The target is an archease domain-containing protein from Actinomycetes, possibly a single domain of it: MMTAADPTSGRDRAERGHRALPHTADLRIEAWAPTREGCLAEAVAATVEAFADPAGARPSREHLVELGGAGAEDRLVALLDEVVYRLDSAGEVPVATEVTWLPEGLRVRLAMADAASLAVTGAVPKAVTWHRLEFGGGPSGWRCAVTLDV

The starting binder is a nanobody, numbered sequentially along its chain: QVQLVESGGGSVQAGGSLRLSCAASGSTISKYFMAWFRQAPGKGREGVAVIFASGFYMDAVKGRFTISQDNAKNTLYLQMNSLKPEDTAMYYCAASNATSLDLGDLDPDDFDYWGQGTQVTVSS

This is the structural model for those sequences.
């Protein structure tokens, strides 16, 4: 029987070897504010602060981004995906964020600093996950919790 | 697509205050980078303030001027305090179609829509 799901059956590997191990380097962030827009802005700040110290950072560029999303959780994920995307693609992070809630999604202003200009304090997020995603409003305001792959 | 009309200019003595308004129509100002420029006699247009997630200002006006907007009224404002004779200029409201804007000195060429301007004259 040939096992198509086992690509590492080579003879040379019996005396020496390597393998990838499953890893889950997760970080969980929490953010809250009196409004849903404020909570989203705090979630962006928490994502950056998970790995970098933005204190005293001077933004050099601003982006005006329109994001989709049918519901609140979809929009939270879309926003944090945008942050991770810009970090990965351009080496920049938001140090100030303004969120506008629209019928079809979000309009977001992100004031960006070069990530290289910040002191690194933790693992850089690779992805936003849906695992145990929370975003909702209640008597004491809005709160979210997000699990990041790092 | 957006039309911009400034108002609130006038003559004031040094140390006084003025509030400029820029009423927008045809589109919502929240879609644009919105800024104030000014042009003094014999000079080119220079950026005064731009509204971002936080306001950015030219050095000469920091601490004295405040840019703000009211999305419900579709109006951009410039509150000008502690006015000086060197603030005398035609003031213009401007909007940019750009989805990104560098936060250095504002380049008038990056802005697509302009009002006709409102005159501010500050006497000593």
């Amino acid at each position: 029987m040939m096992t198509a799901a086992d690509p590492t059956s080579g003879r040379d590997r019996a005396e020496r070897g390597h393998r990838a191990l499953p890893h889950t380097a997760d970080l969980r962030i929490e953010a809250w504010a009196p409004t849903r827009e404020g909570c989203l802005a705090e979630a962006v700040a928490a994502t950056v602060e998970a790995f970098a110290d933005p204190a005293g950072a001077r933004p050099s560029r601003e982006h005006l981004v329109e994001l989709g999303g049918a519901g609140a959780e979809d929009r939270l994920v879309a926003l944090l995906d945008e942050v991770v995307y810009r970090l990965d693609s351009a080496g920049e992070v938001p140090v100030a964020t303004e969120v506008t809630w629209l019928p079809e999604g979000l309009r977001v202003r992100l004031a960006m600093a070069d990530a290289a200009s910040l002191a690194v304090t933790g693992a850089v997020p690779k992805a936003v996950t849906w695992h145990r995603l929370e975003f909702g409003g209640g008597p004491s305001g809005w709160r979210c919790a997000v699990t990041l792959d790092v | 697509q957006v039309q911009l009309v400034e108002s609130g200019g006038g003559s004031v003595q040094a140390g006084g205050s003025l509030r400029l308004s820029c009423a927008a129509s045809g589109s919502t100002i929240s879609k644009y980078f919105m800024a104030w420029f000014r042009q003094a006699p014999g000079k080119g247009r220079e950026g005064v303030a731009v509204i971002f997630a936080s306001g950015f200002y030219m050095d000469a006006v920091k601490g004295r001027f405040t840019i703000s907007q009211d999305n419900a009224k579709n109006t951009l404002y410039l509150q000008m305090n502690s006015l000086k004779p060197e603030d005398t200029a035609m003031y213009y409201c401007a909007a940019s179609n750009a989805t990104s804007l560098d936060l250095g000195d504002l380049d008038p060429d990056d802005f697509d829509y302009w009002g006709q301007g409102t005159q501010v004259t500050v006497s000593s």

Every structure here is predicted, and every effect comes from comparing computed interfaces rather than from measurement.

Can you tell whether phenylalanine in place of the binder's Ser30, methionine in place of Phe33 and isoleucine in place of Thr99 improve affinity? No, predicted affinity drops sharply. In the starting design, our reference, Ser30 hydrogen-bonds to the target's Arg107 and Arg109, Phe33 lies against its Glu62, His63 and Leu64, and Thr99 pairs backbones with its Leu64. The variant finds no reliable binding position, so no single replacement can be blamed.

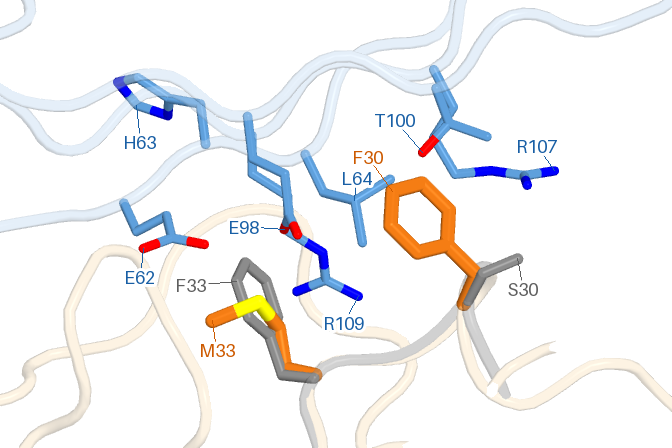
Phenylalanine at 30 and methionine at 33, overlaid on the reference pose near Glu62, His63, Leu64, Arg107 and Arg109, with old side chains gray, new ones orange and target residues blue. Only one of the repeated predictions is pictured each time, with dashes for its possible hydrogen bonds; some don't hold up in repeat predictions, and the text doesn't count them.

Suppose the binder had tryptophan in place of Tyr32, arginine in place of Phe33 and lysine in place of Leu101. What would happen to binding? It is predicted to weaken greatly. In the reference, the backbones of Tyr32 and Leu101 bond to the target's Arg109 and Glu62 respectively. The variant's placement is too uncertain to read, though trading Phe33's ring for a charge may spoil its packing.

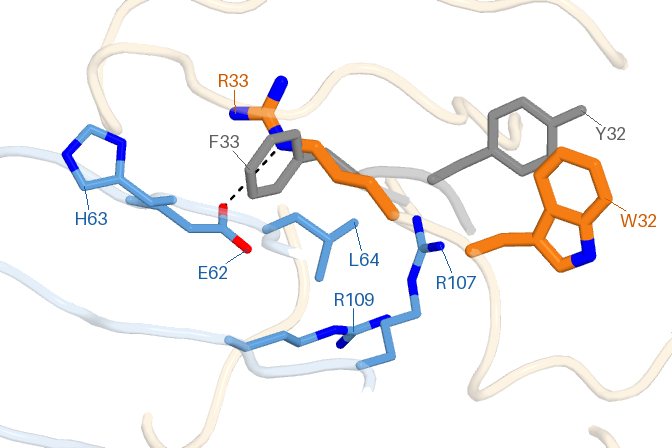
Tryptophan at 32 and arginine at 33, with the target's Glu62, His63, Leu64, Arg107 and Arg109.

Judge the design with isoleucine in place of Phe33, isoleucine in place of Asp102 and arginine in place of Leu103: does binding drop? Yes, the predicted drop is steep, again without a dependable pose. The binder's Asp102 forms a salt bridge with the target's Arg61, while Leu103 covers the target's Pro59, Ser60 and Arg61. Removing a negative charge and adding a positive one beside that arginine is plausibly unfavorable.

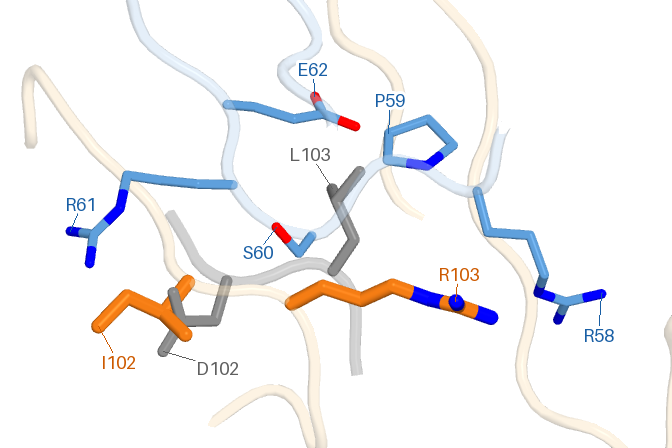
Isoleucine at 102 and arginine at 103, with target residues Arg58 through Glu62.

Could threonine in place of Leu101 boost affinity? No, it likely reduces it. The backbone bond to the target's Glu62 survives, so the contacts do not explain the loss. The starting design remains the reference.

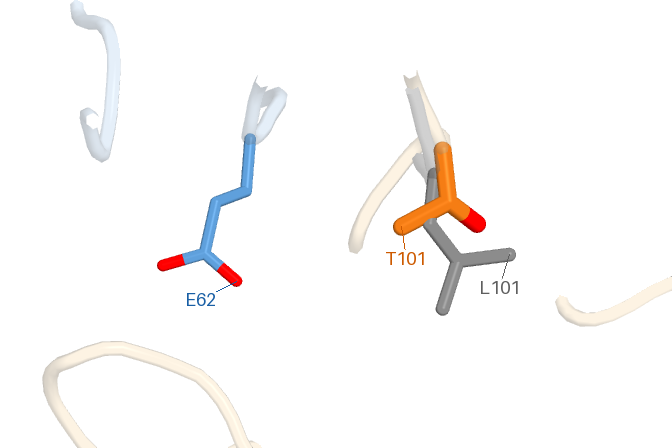
Threonine at 101, with the target's Glu62.

Would you say that glycine in place of Met58 improves affinity? Yes, predicted affinity improves, and this design becomes the reference. Neither residue, in the binder's CDR2 region, makes lasting contact with the target. The binder's Lys31 does come to rest against the target's Arg107, suggesting an indirect effect on how the loops settle.

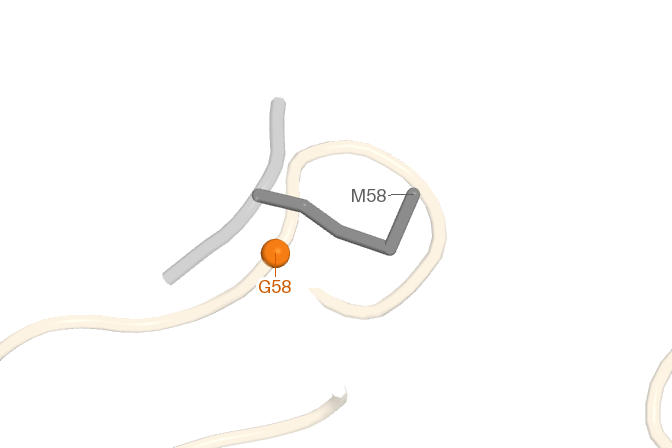
Glycine at 58, with no target residue near enough to draw.

Suppose leucine were introduced in place of Phe52. How would binding respond? It would likely improve, and the leucine is carried forward. Both side chains lie against the target's Glu62, so the contacts reveal no cause; perhaps the smaller one fits more comfortably.

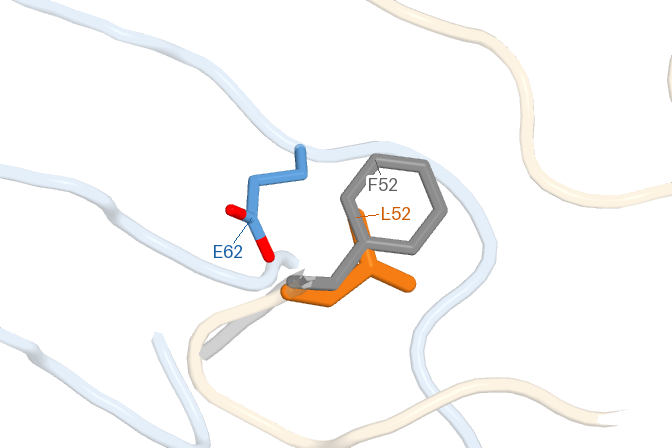
Leucine at 52, with the target's Glu62.

Consider isoleucine in place of Ala53, serine in place of Asn97 and isoleucine in place of Leu106: does binding fall? No, it is predicted to climb, and all three join the reference. The binder's Ala53 touches the target's Ala96, Thr97 and Arg109 and bonds through its backbone to Glu62. Isoleucine keeps all this and extends the packing to Glu62, Glu98, Leu110 and Ala111. Elsewhere, the binder's Ser100 meets the target's Arg61. Binder positions 97 and 106 make no persistent contact, so better filling at 53 is a reasonable inference, though it is not tested alone.

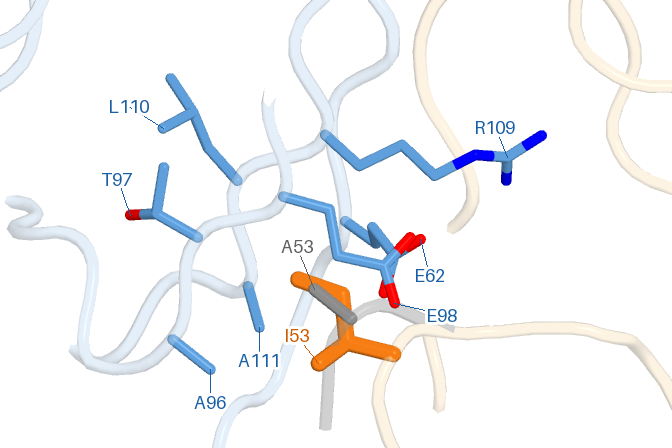
Isoleucine at 53, with the target's Glu62, Ala96 through Glu98 and Arg109 through Ala111.

Could glutamate in place of Phe33, with threonine in place of Leu103, strengthen binding? No, it likely weakens it severely. The glutamate gains a salt bridge to the target's Arg109, and the threonine adds hydrogen bonds to the backbone of the target's Pro59 and Ser60. But Phe33's packing disappears, as does the bond from the binder's Ser30 to the target's Arg107. The new polar contacts apparently cannot repay these losses.

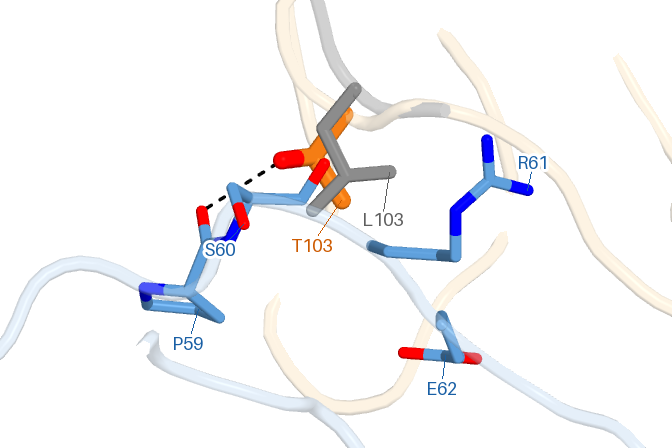
Threonine at 103, with target residues Pro59 through Glu62.

Can you tell whether valine in place of Ser30 raises affinity? No, computed affinity drops. Valine leans against the target's Arg107, but the hydrogen bonds to Arg107 and Arg109 are gone. Serine's hydroxyl, which can accept a bond from arginine, seems the better match.

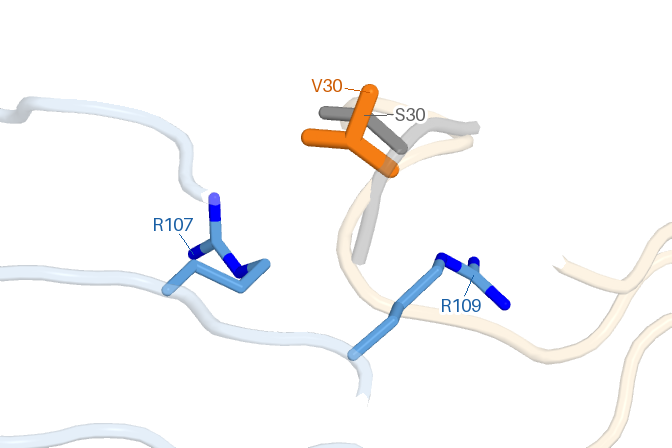
Valine at 30, with the target's Arg107 and Arg109.

Suppose tryptophan alone were put in place of Tyr32. What would happen? Probably little change in binding, and tyrosine stays. The bond to the target's Arg109 comes from the binder's backbone and persists with either ring. This suggests that the earlier design containing this tryptophan suffered mainly from its other replacements.

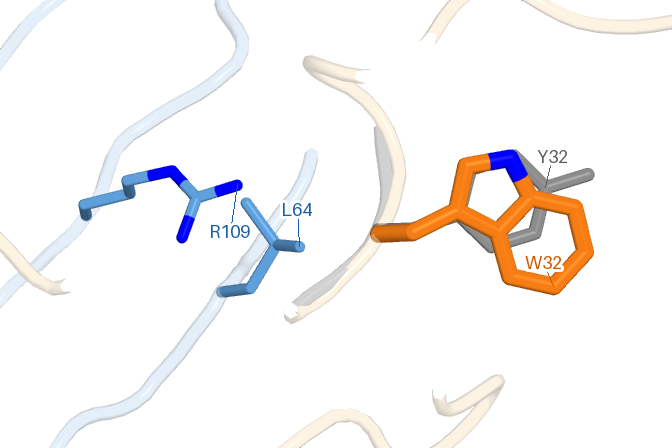
Tryptophan at 32, with the target's Leu64 and Arg109.

Judge serine in place of Thr99: does binding drop? No, it holds steady in the prediction, and the reference is unchanged. This CDR3 residue still pairs backbones with the target's Leu64, so threonine's extra methyl group appears dispensable.

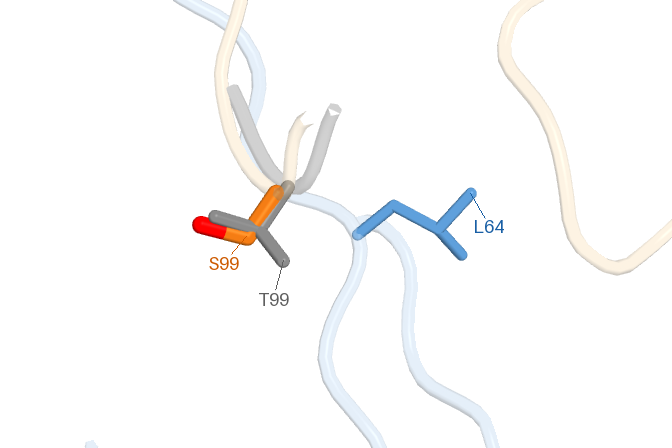
Serine at 99, with the target's Leu64.

Could tyrosine in place of Ile53 boost affinity? No, the predicted loss is large. Of isoleucine's target partners, tyrosine keeps only Ala96, and the backbone bond to Glu62 breaks. The binder's Ser100 also leaves the target's Arg61. The ring is probably too bulky for the space isoleucine fills.

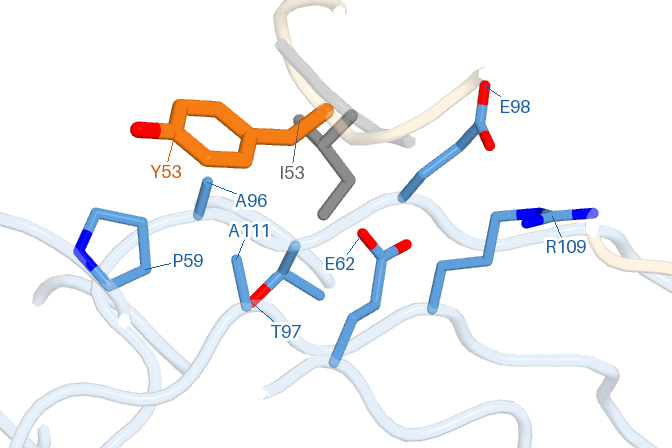
Tyrosine at 53, with the target's Glu62, Ala96 through Glu98, Arg109 and Ala111.

Would you say that arginine in place of Ser100 improves affinity? No, modelled affinity drops sharply. Serine hydrogen-bonds to the target's His63, whereas arginine forms a salt bridge with its Glu42 and touches its Ala45, as the whole binder shifts. The binder's Asp102 loses its salt bridge to the target's Arg61, and Ile53 loses the target's Leu110. A long, positive side chain seems incompatible with the original seating.

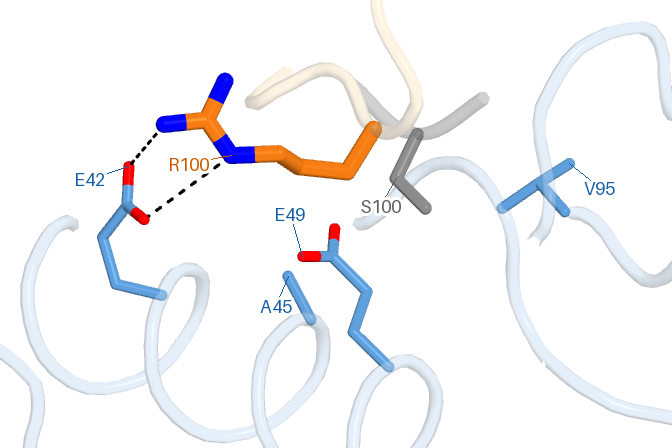
Arginine at 100, with the reference overlaid on the new pose beside the target's Glu42, Ala45, Glu49 and Val95.

Suppose methionine were introduced in place of Ile51 and lysine in place of Ser54. What would binding do? It would likely improve, and both enter the reference. Binder position 51 only grazes the target's Arg109 before and after, and 54 has no regular partner, so the contacts leave the gain unexplained.

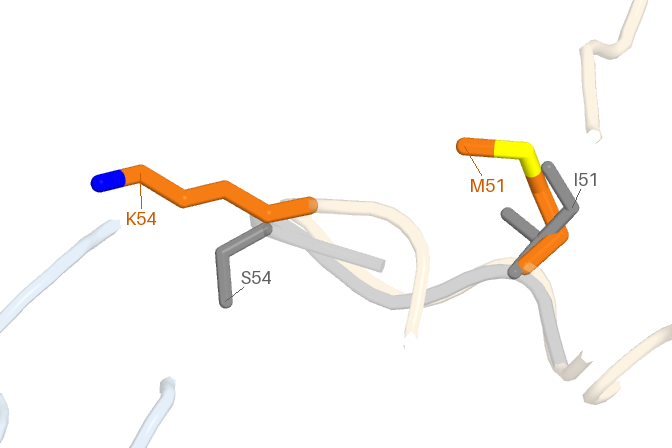
Methionine at 51 and lysine at 54, with no target residue close enough to show.

Weigh phenylalanine in place of Leu52, threonine in place of Ile53 and leucine in place of Gly58: does binding drop? Yes, it is predicted to drop. Threonine adds a hydrogen bond to the target's Glu62 but gives up Ala96, Thr97, Glu98 and Leu110, and the binder's Phe33 loses the target's His63. Position 52 still meets the target's Glu62, and 58 stays out of contact. Since the design also undoes two earlier gains, threonine cannot take all the blame.

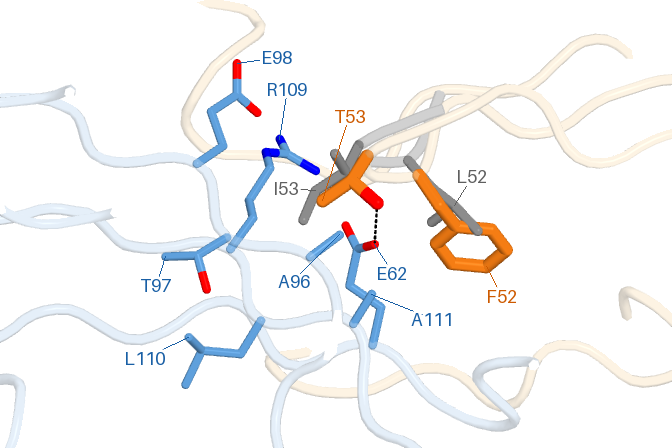
Phenylalanine at 52 and threonine at 53, with the target's Glu62, Ala96 through Glu98 and Arg109 through Ala111.

Could proline in place of Leu101 strengthen binding? No, it likely reduces it greatly. Proline only brushes the target's Arg61 and Glu62, and the backbone bond to Glu62 vanishes, along with that between the binder's Leu103 and the target's Ser60. Proline has no amide hydrogen to donate and constrains the chain, which probably disrupts pairing with the target's strand.

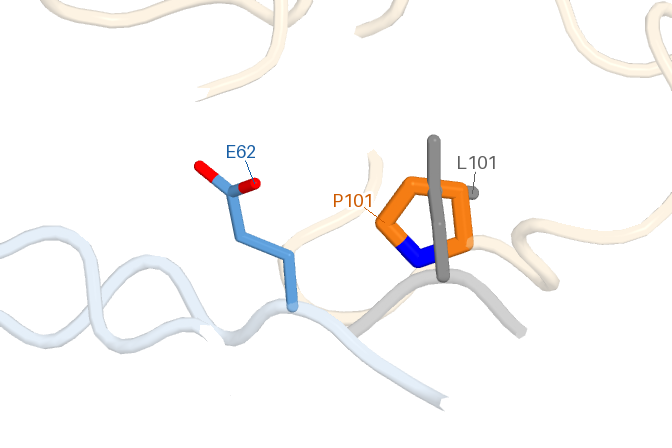
Proline at 101, with the target's Glu62.

The best design carries Met51, Leu52, Ile53, Lys54, Gly58, Ser97 and Ile106, and is predicted to bind far better than the start, with a confidently modelled interface: QVQLVESGGGSVQAGGSLRLSCAASGSTISKYFMAWFRQAPGKGREGVAVMLIKGFYGDAVKGRFTISQDNAKNTLYLQMNSLKPEDTAMYYCAASSATSLDLGDIDPDDFDYWGQGTQVTVSS

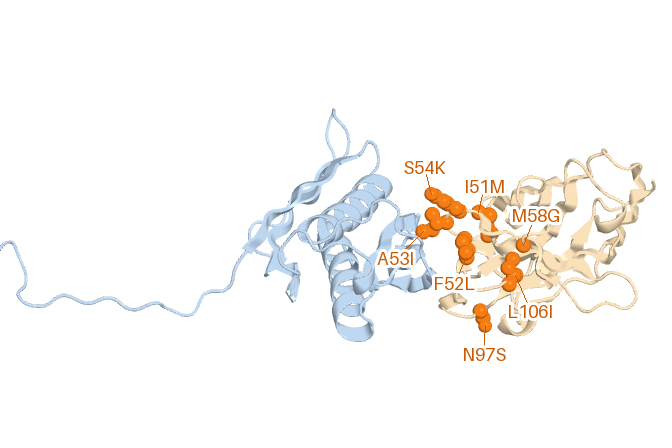
The final complex, with the target pale blue, the binder pale orange and side chains that differ from the start as orange spheres.

The predictions favor a binder whose CDR3 runs along the target's strand, with backbone bonds from positions 99, 101 and 103 to Leu64, Glu62 and Ser60. On the binder, they favor threonine or serine at 99, a small hydroxyl side chain at 100 for the target's His63, leucine at 101 and 103, and aspartate at 102 for the target's Arg61. In CDR1, serine at 30 and the backbone at 32, with tyrosine or tryptophan, hold the target's Arg107 and Arg109. Every design lacking Phe33 fares badly, though always with other replacements. CDR2 does best with leucine at 52, a medium-sized nonpolar isoleucine at 53 and glycine at 58. The predictions discourage a bulky ring at 53, valine at 30, arginine at 100, proline or threonine at 101, and new polar contacts bought at the cost of existing packing.